# Antibody Fv design against a PTS EIIB type-1 domain-containing protein from Aerococcaceae

Target sequence: MDNSQIATQIVENIGKENIIDFTKCATRLRFKVKDESIINSALIEALDGVSGTTFLNNQFQVFVALGKIQKVFEEVKAIV

Starting Fv, numbered sequentially along each chain: VH: QVQLQQSGPELVKPGASVKISCKASGYNFTKEFVNWVKQRPGQGLEWIGRIIAQVNYKNYSEKFKGKATLTADKSSSTAYMHLSSLTSVDSAVYFCARLPYPTPPGSERQYWGQGTSVTVSS VL: DILLTQSPAILSVSPGERVSLSCRASQSDFDEVHWYQQRTNGSPRPLIKYNSELASGIPSRFSGSGSGTDFTLNINSVESEDIADYFCQQKLGVIRTFGAGTKLELK

All structures and binding effects are evaluated computationally rather than measured.

## 1. VH Pro102Thr and VL Lys91Tyr

With VH Pro102Thr and VL Lys91Tyr, the modelled interface is likely worse than that of the reference, the starting design. In CDR-H3, Pro102 rests against target Ser41, Thr53, Thr54, Phe55 and Phe60, whereas threonine keeps only Thr54. In CDR-L3, neutral tyrosine gives up the lysine's salt bridge to target Glu45 and its hydrogen bond to the Thr53 backbone. Either loss could be responsible, and neither swap is kept.

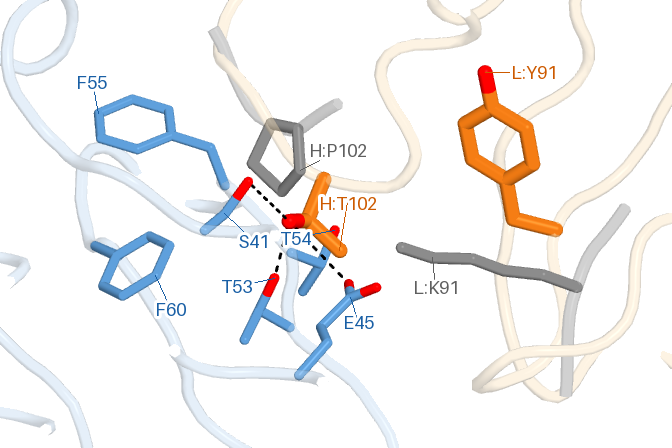
VH Pro102Thr and VL Lys91Tyr near target Glu45, Thr53, Thr54 and Phe60, with old side chains gray, new ones orange and target residues blue. Each close-up shows one of several predicted models, with close polar atoms joined by dashes; the text counts only contacts that most of the models share.

## 2. VH Pro102Arg and VH Pro104Ala

VH Pro102Arg with VH Pro104Ala is expected to weaken the complex. Arg102 abandons the proline's broad contact and only grazes target Glu36. Ala104 brushes target Ser37 and Ile39, where proline packed against Glu36 and Ser37. The VL Arg96 salt bridge to target Glu45 also disappears. Removing two prolines may loosen CDR-H3, and both are retained.

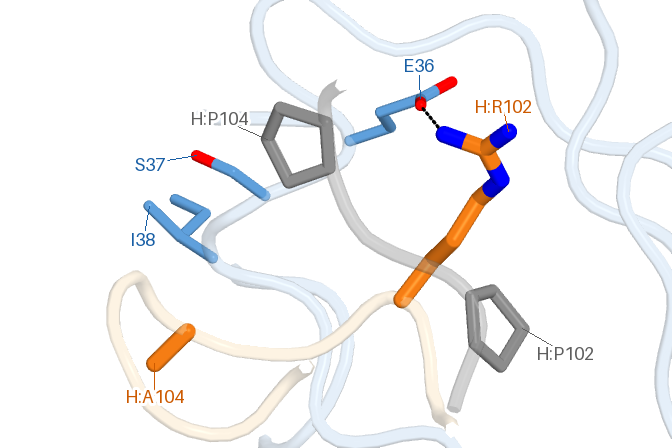
VH Pro102Arg and Pro104Ala near target Glu36, Ser37 and Ile38, with the old binder laid onto the new pose.

## 3. VH Val55Ile and VL Glu32Arg

Within the binder, VH Val55Ile and VL Glu32Arg sharply decrease predicted affinity. Originally, Val55 in CDR-H2 skims target Ala46, and Glu32 in CDR-L1 hydrogen-bonds to target Thr54. The charge reversal is the more drastic change, but the variant has no reliable modelled pose to show the cause. The reference stands.

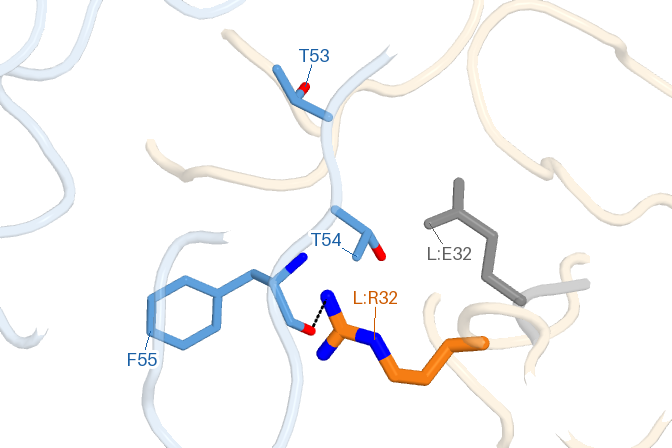
VL Glu32Arg near target Thr53, Thr54 and Phe55.

## 4. VH Phe33Leu and VH Tyr57Lys

VH Phe33Leu with VH Tyr57Lys probably brings a loss in predicted affinity. In CDR-H1, leucine preserves the contact with target Ala42, while Lys57 in CDR-H2 hardly reaches the Ala46 that tyrosine covered. VH Gln54 gains target Leu43, but VL Arg96 loses its salt bridge. Two aromatic rings leave the target helix at once, so their contributions cannot be separated. The pair is dropped.

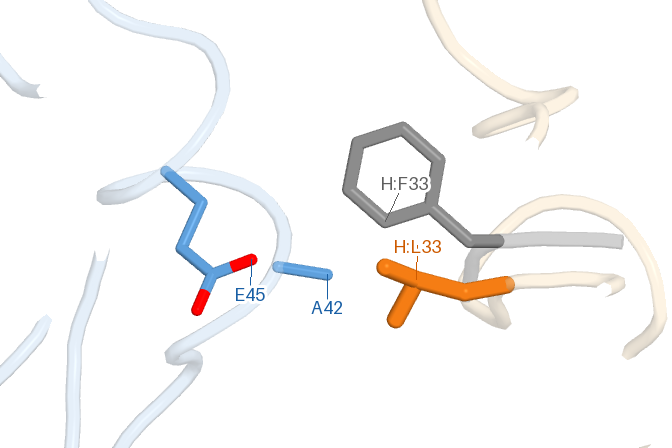
VH Phe33Leu near target Ala42 and Glu45.

## 5. VH Phe33Trp and VL Val94Phe

If VH Phe33Trp and VL Val94Phe are made, the binder is predicted to bind worse. Tryptophan extends the contact from target Ala42 to Glu45 and Ala46 and hydrogen-bonds to the Ala42 backbone. Phe94 keeps the main-chain bond to target Ser51 and adds packing there. Elsewhere, VH Pro102 trades packing on target Ser41 for a backbone hydrogen bond, and the VL Arg96 salt bridge is lost. The contacts do not clearly explain the decline, and the reference is unchanged.

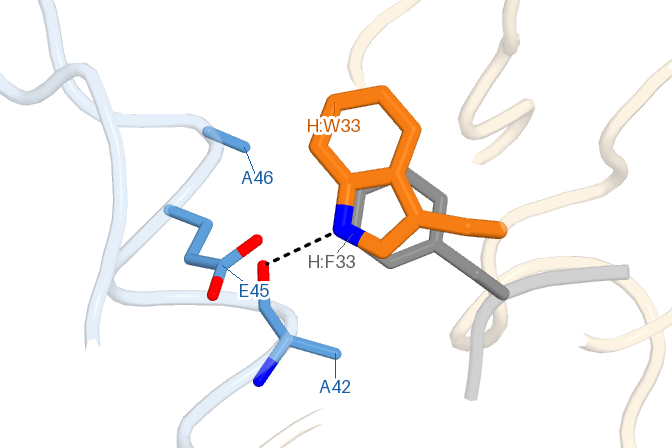
VH Phe33Trp near target Ala42, Glu45 and Ala46.

## 6. VH Tyr57Trp and VH Pro102Ala

Predicted binding after VH Tyr57Trp and VH Pro102Ala is much weaker. The swaps enlarge the ring over target Ala46 and shrink the residue that spans Ser41 and the Thr53–Phe55 strand. Alanine offers neither proline's surface nor a polar group in exchange, but the pose is too uncertain to assign blame. Both are discarded.

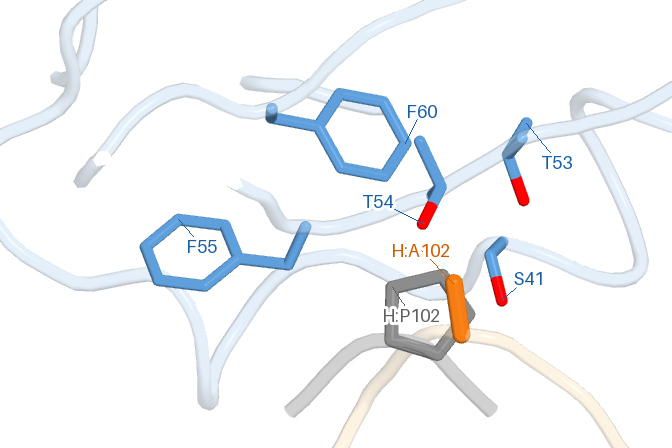
VH Pro102Ala near target Ser41, Thr53, Thr54, Phe55 and Phe60.

## 7. VH Ile52Leu and VL Glu32Thr

With VH Ile52Leu and VL Glu32Thr, the modelled interface is likely poorer than the reference's. Leucine in CDR-H2 meets target Ala42 and Leu43 as isoleucine did. The shorter Thr32 loses the hydrogen bond to target Thr54, perhaps for lack of reach. VH Gln54 again gains target Leu43, and VL Arg96 again loses Glu45. The starting design remains the reference.

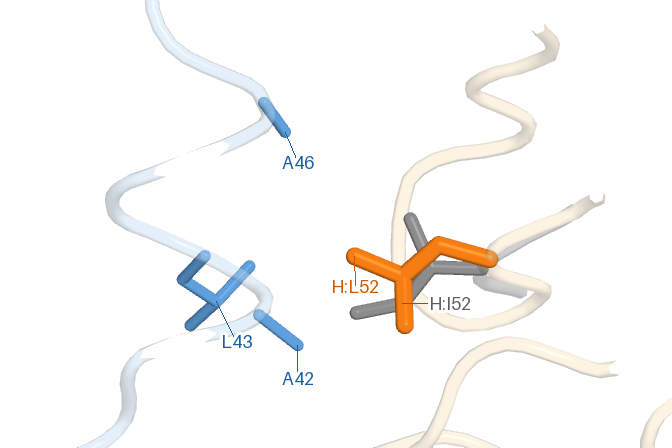
VH Ile52Leu near target Ala42, Leu43 and Ala46.

## 8. VH Tyr101Asn and VH Pro102Ser

VH Tyr101Asn with VH Pro102Ser is expected to strengthen the complex. Asn101 exchanges tyrosine's packing on target Ala42 for a hydrogen bond to Ser41. Ser102 covers less surface than proline but hydrogen-bonds to target Glu45, Thr53 and the backbone of Thr53 and Thr54. VH Gln54 also picks up target Leu43.

Serine may fit this polar strand in a way that alanine, arginine and the branched threonine do not, although each comes with a different second swap. This design becomes the reference.

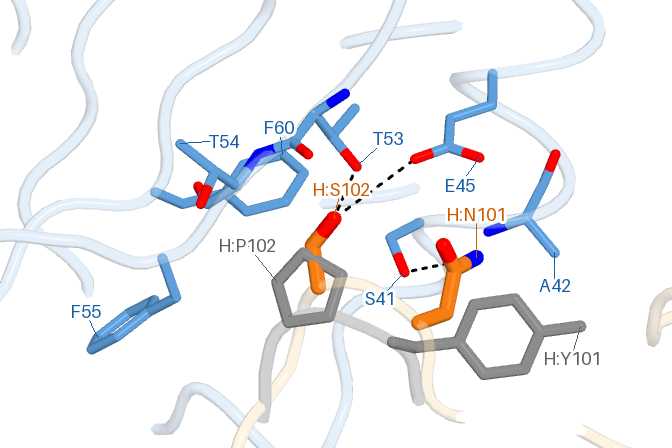
VH Tyr101Asn and Pro102Ser near target Ser41, Ala42, Glu45, Thr53 and Thr54.

## 9. VH Val55Asn and VH Thr103Gly

Within the binder, VH Val55Asn and VH Thr103Gly leave predicted affinity about the same. Asparagine turns a glancing contact with target Ala46 into a hydrogen bond to its backbone. Glycine, with no side chain, forfeits threonine's packing on target Ile39 and Phe60. VH Pro104 gains target Glu36, and VL Glu32 bonds to target Thr54. Gains and losses may cancel, and neither swap is adopted here.

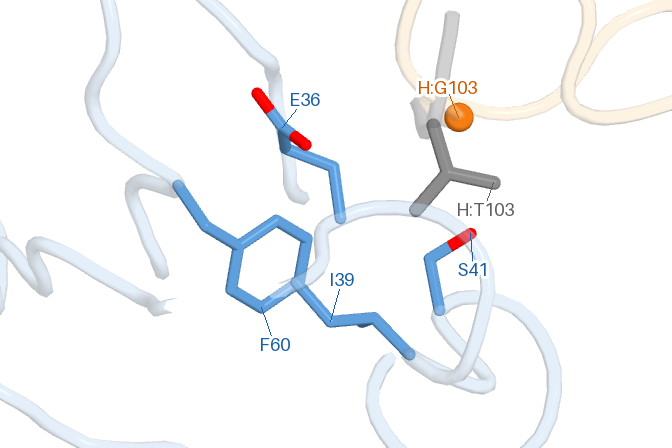
VH Thr103Gly near target Glu36, Ile39, Ser41 and Phe60.

## 10. VH Tyr57Lys and VL Val94Asn

VH Tyr57Lys with VL Val94Asn probably yields a gain in predicted affinity. Lysine packs against target Ala46 and now reaches the loop residue Asp48 to form a salt bridge. Asn94 keeps the main-chain bond to target Ser51, packs there and adds a hydrogen bond to the Val50 backbone. VH Pro104 also gains target Glu36. The same lysine makes no such bridge in step 4, so its value seems to depend on the surrounding design. Both swaps enter the reference.

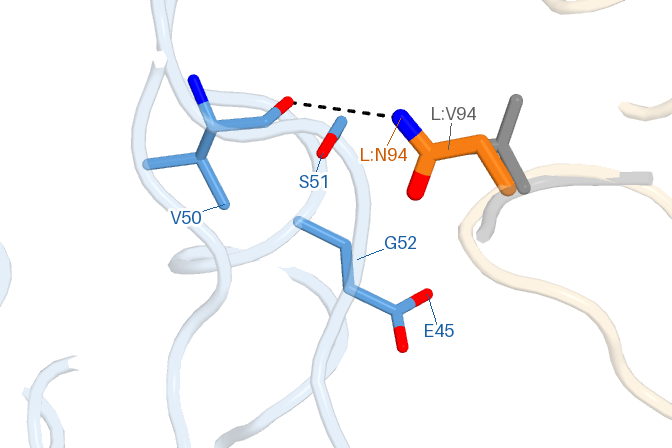
VL Val94Asn near target Glu45, Val50, Ser51 and Gly52.

## 11. VH Thr103Tyr and VL Lys91Arg

If VH Thr103Tyr and VL Lys91Arg are made, the binder is predicted to bind far worse. Tyrosine replaces faint contacts with a hydrogen bond to target Glu36 and packing on Glu36, Phe55 and Phe60. Arginine keeps the bond to the target Thr53 backbone but loses the Glu45 salt bridge despite its positive charge. Together with step 1, this suggests that lysine's geometry matters, though the bulky tyrosine may also contribute. The pair is set aside.

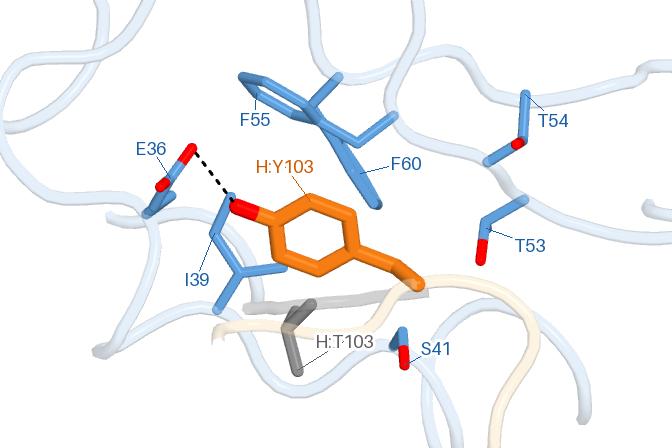
VH Thr103Tyr near target Glu36, Ile39, Phe55 and Phe60.

## 12. VH Lys57Leu and VL Asp31Ser

Predicted binding after VH Lys57Leu and VL Asp31Ser is far weaker. Leucine still covers target Ala46 but has no charge to pair with Asp48. In CDR-L1, serine loses the aspartate's contact with target Leu56, and VH Ile52 slips off target Leu43. The missing salt bridge is a plausible cause, but it is not isolated. The reference holds.

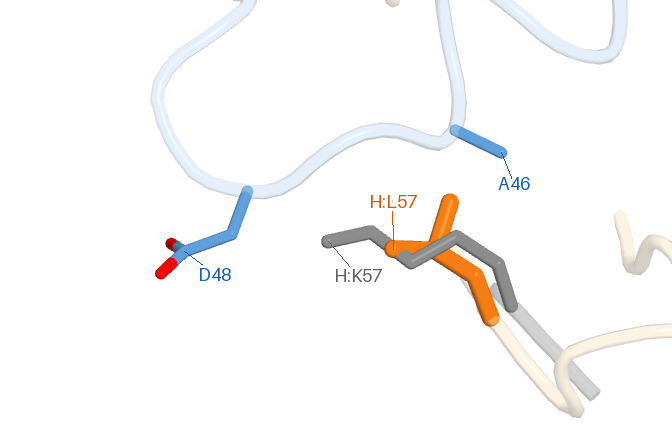
VH Lys57Leu near target Ala46 and Asp48.

## 13. VH Pro104His and VL Gly93Ser

With VH Pro104His and VL Gly93Ser, the modelled interface likely falls below the reference. Histidine keeps target Glu36 but loses Phe55, and VL position 93 remains only marginally in contact. New hydrogen bonds join VL Glu32 to target Thr54 and VL Asn94 to the Glu45 backbone, while the VL Arg96 salt bridge breaks. Replacing proline and glycine may disturb the shapes of both loops, and neither swap is kept.

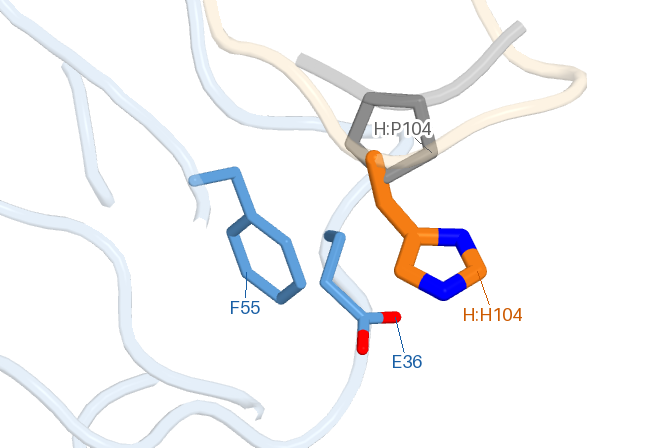
VH Pro104His near target Glu36 and Phe55.

## 14. VH Lys31Thr and VH Val55Asn

VH Lys31Thr with VH Val55Asn is expected to make the complex stronger. Threonine in CDR-H1 keeps the packing on target Leu43 without placing a charge beside it. Asn55 bonds to the target Ala46 backbone, as in step 9. The gain comes despite VH Ile52 losing target Leu43, VH Asn101 losing Ala42 and VL Arg96 losing Glu45, so that last salt bridge alone seems a poor explanation for earlier declines. Both swaps are carried forward.

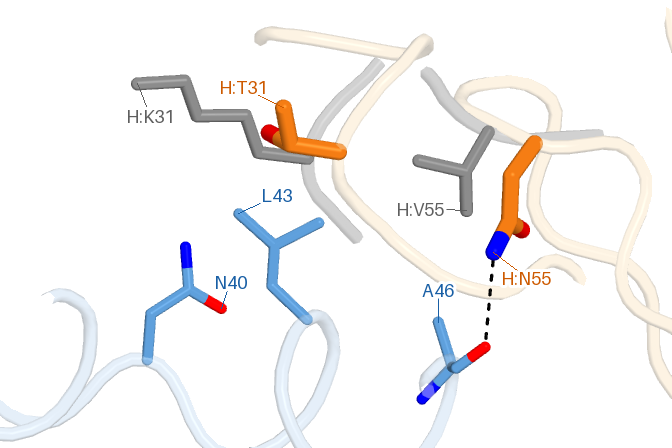
VH Lys31Thr and Val55Asn near target Asn40, Leu43 and Ala46.

## 15. VH Gln54Tyr and VH Asn101Leu

Within the binder, VH Gln54Tyr and VH Asn101Leu increase predicted affinity. Tyrosine meets target Leu43 with an aromatic ring in place of an amide. Leucine gives up asparagine's hydrogen bond to target Ser41 and packs on Ala42. VH Phe33 gains target Glu45, while VH Ser102 loses hydrogen bonds to Ser41 and the Thr53 backbone. Better nonpolar cover of the helix may outweigh those bonds, and both swaps are kept.

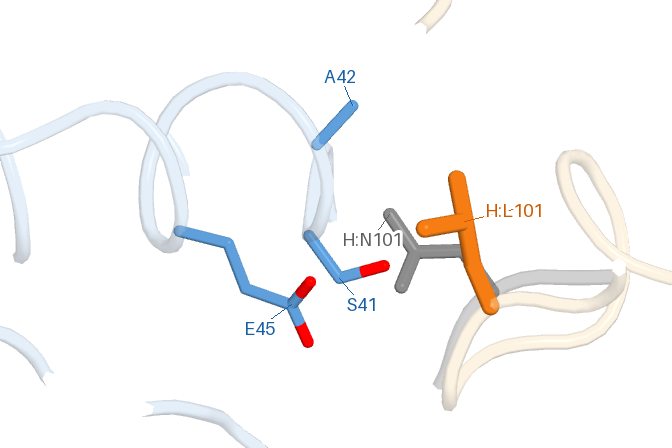
VH Asn101Leu near target Ser41, Ala42 and Glu45.

## Best design and target preferences

The step 15 design is the best overall, with a confidently modelled interface and far better predicted binding than the start. It carries VH Lys31Thr, Gln54Tyr, Val55Asn, Tyr57Lys, Tyr101Leu and Pro102Ser, plus VL Val94Asn.

Final sequence: VH: QVQLQQSGPELVKPGASVKISCKASGYNFTTEFVNWVKQRPGQGLEWIGRIIAYNNKKNYSEKFKGKATLTADKSSSTAYMHLSSLTSVDSAVYFCARLPLSTPPGSERQYWGQGTSVTVSS VL: DILLTQSPAILSVSPGERVSLSCRASQSDFDEVHWYQQRTNGSPRPLIKYNSELASGIPSRFSGSGSGTDFTLNINSVESEDIADYFCQQKLGNIRTFGAGTKLELK

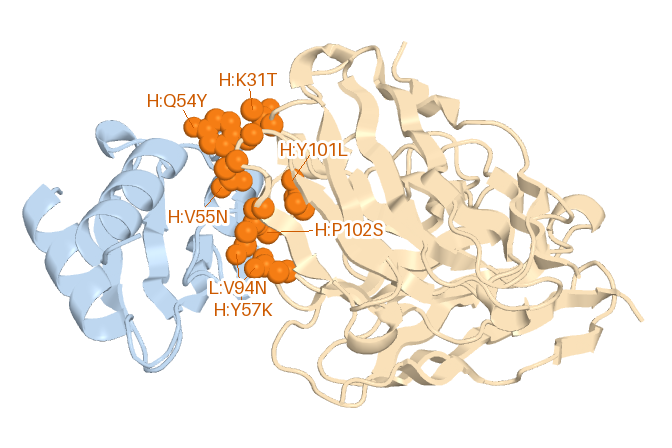
The final complex, with the target pale blue, the binder pale orange and side chains that differ from the start as orange spheres.

Because every step pairs two swaps, single-residue preferences are inferences. On the target helix, the predictions favor packing against Ala42 and Leu43, supplied by VH Thr31, Phe33, Tyr54 and Leu101. They favor positive partners for the target's acids: VH Arg50 and VL Lys91 for Glu45, and VH Lys57 for Asp48. Small polar side chains suit the hydrogen-bonding sites, with VH Ser102 at target Thr53, VH Asn55 at the Ala46 backbone and VL Asn94 at the Val50 backbone.

The predictions argue against replacing VL Lys91, even with arginine, or removing the charge from VH Lys57. Designs that alter VH Phe33, VH Pro104 or VL Glu32 also fare worse, and adding aromatic bulk merely to gain contact is not reliably rewarded.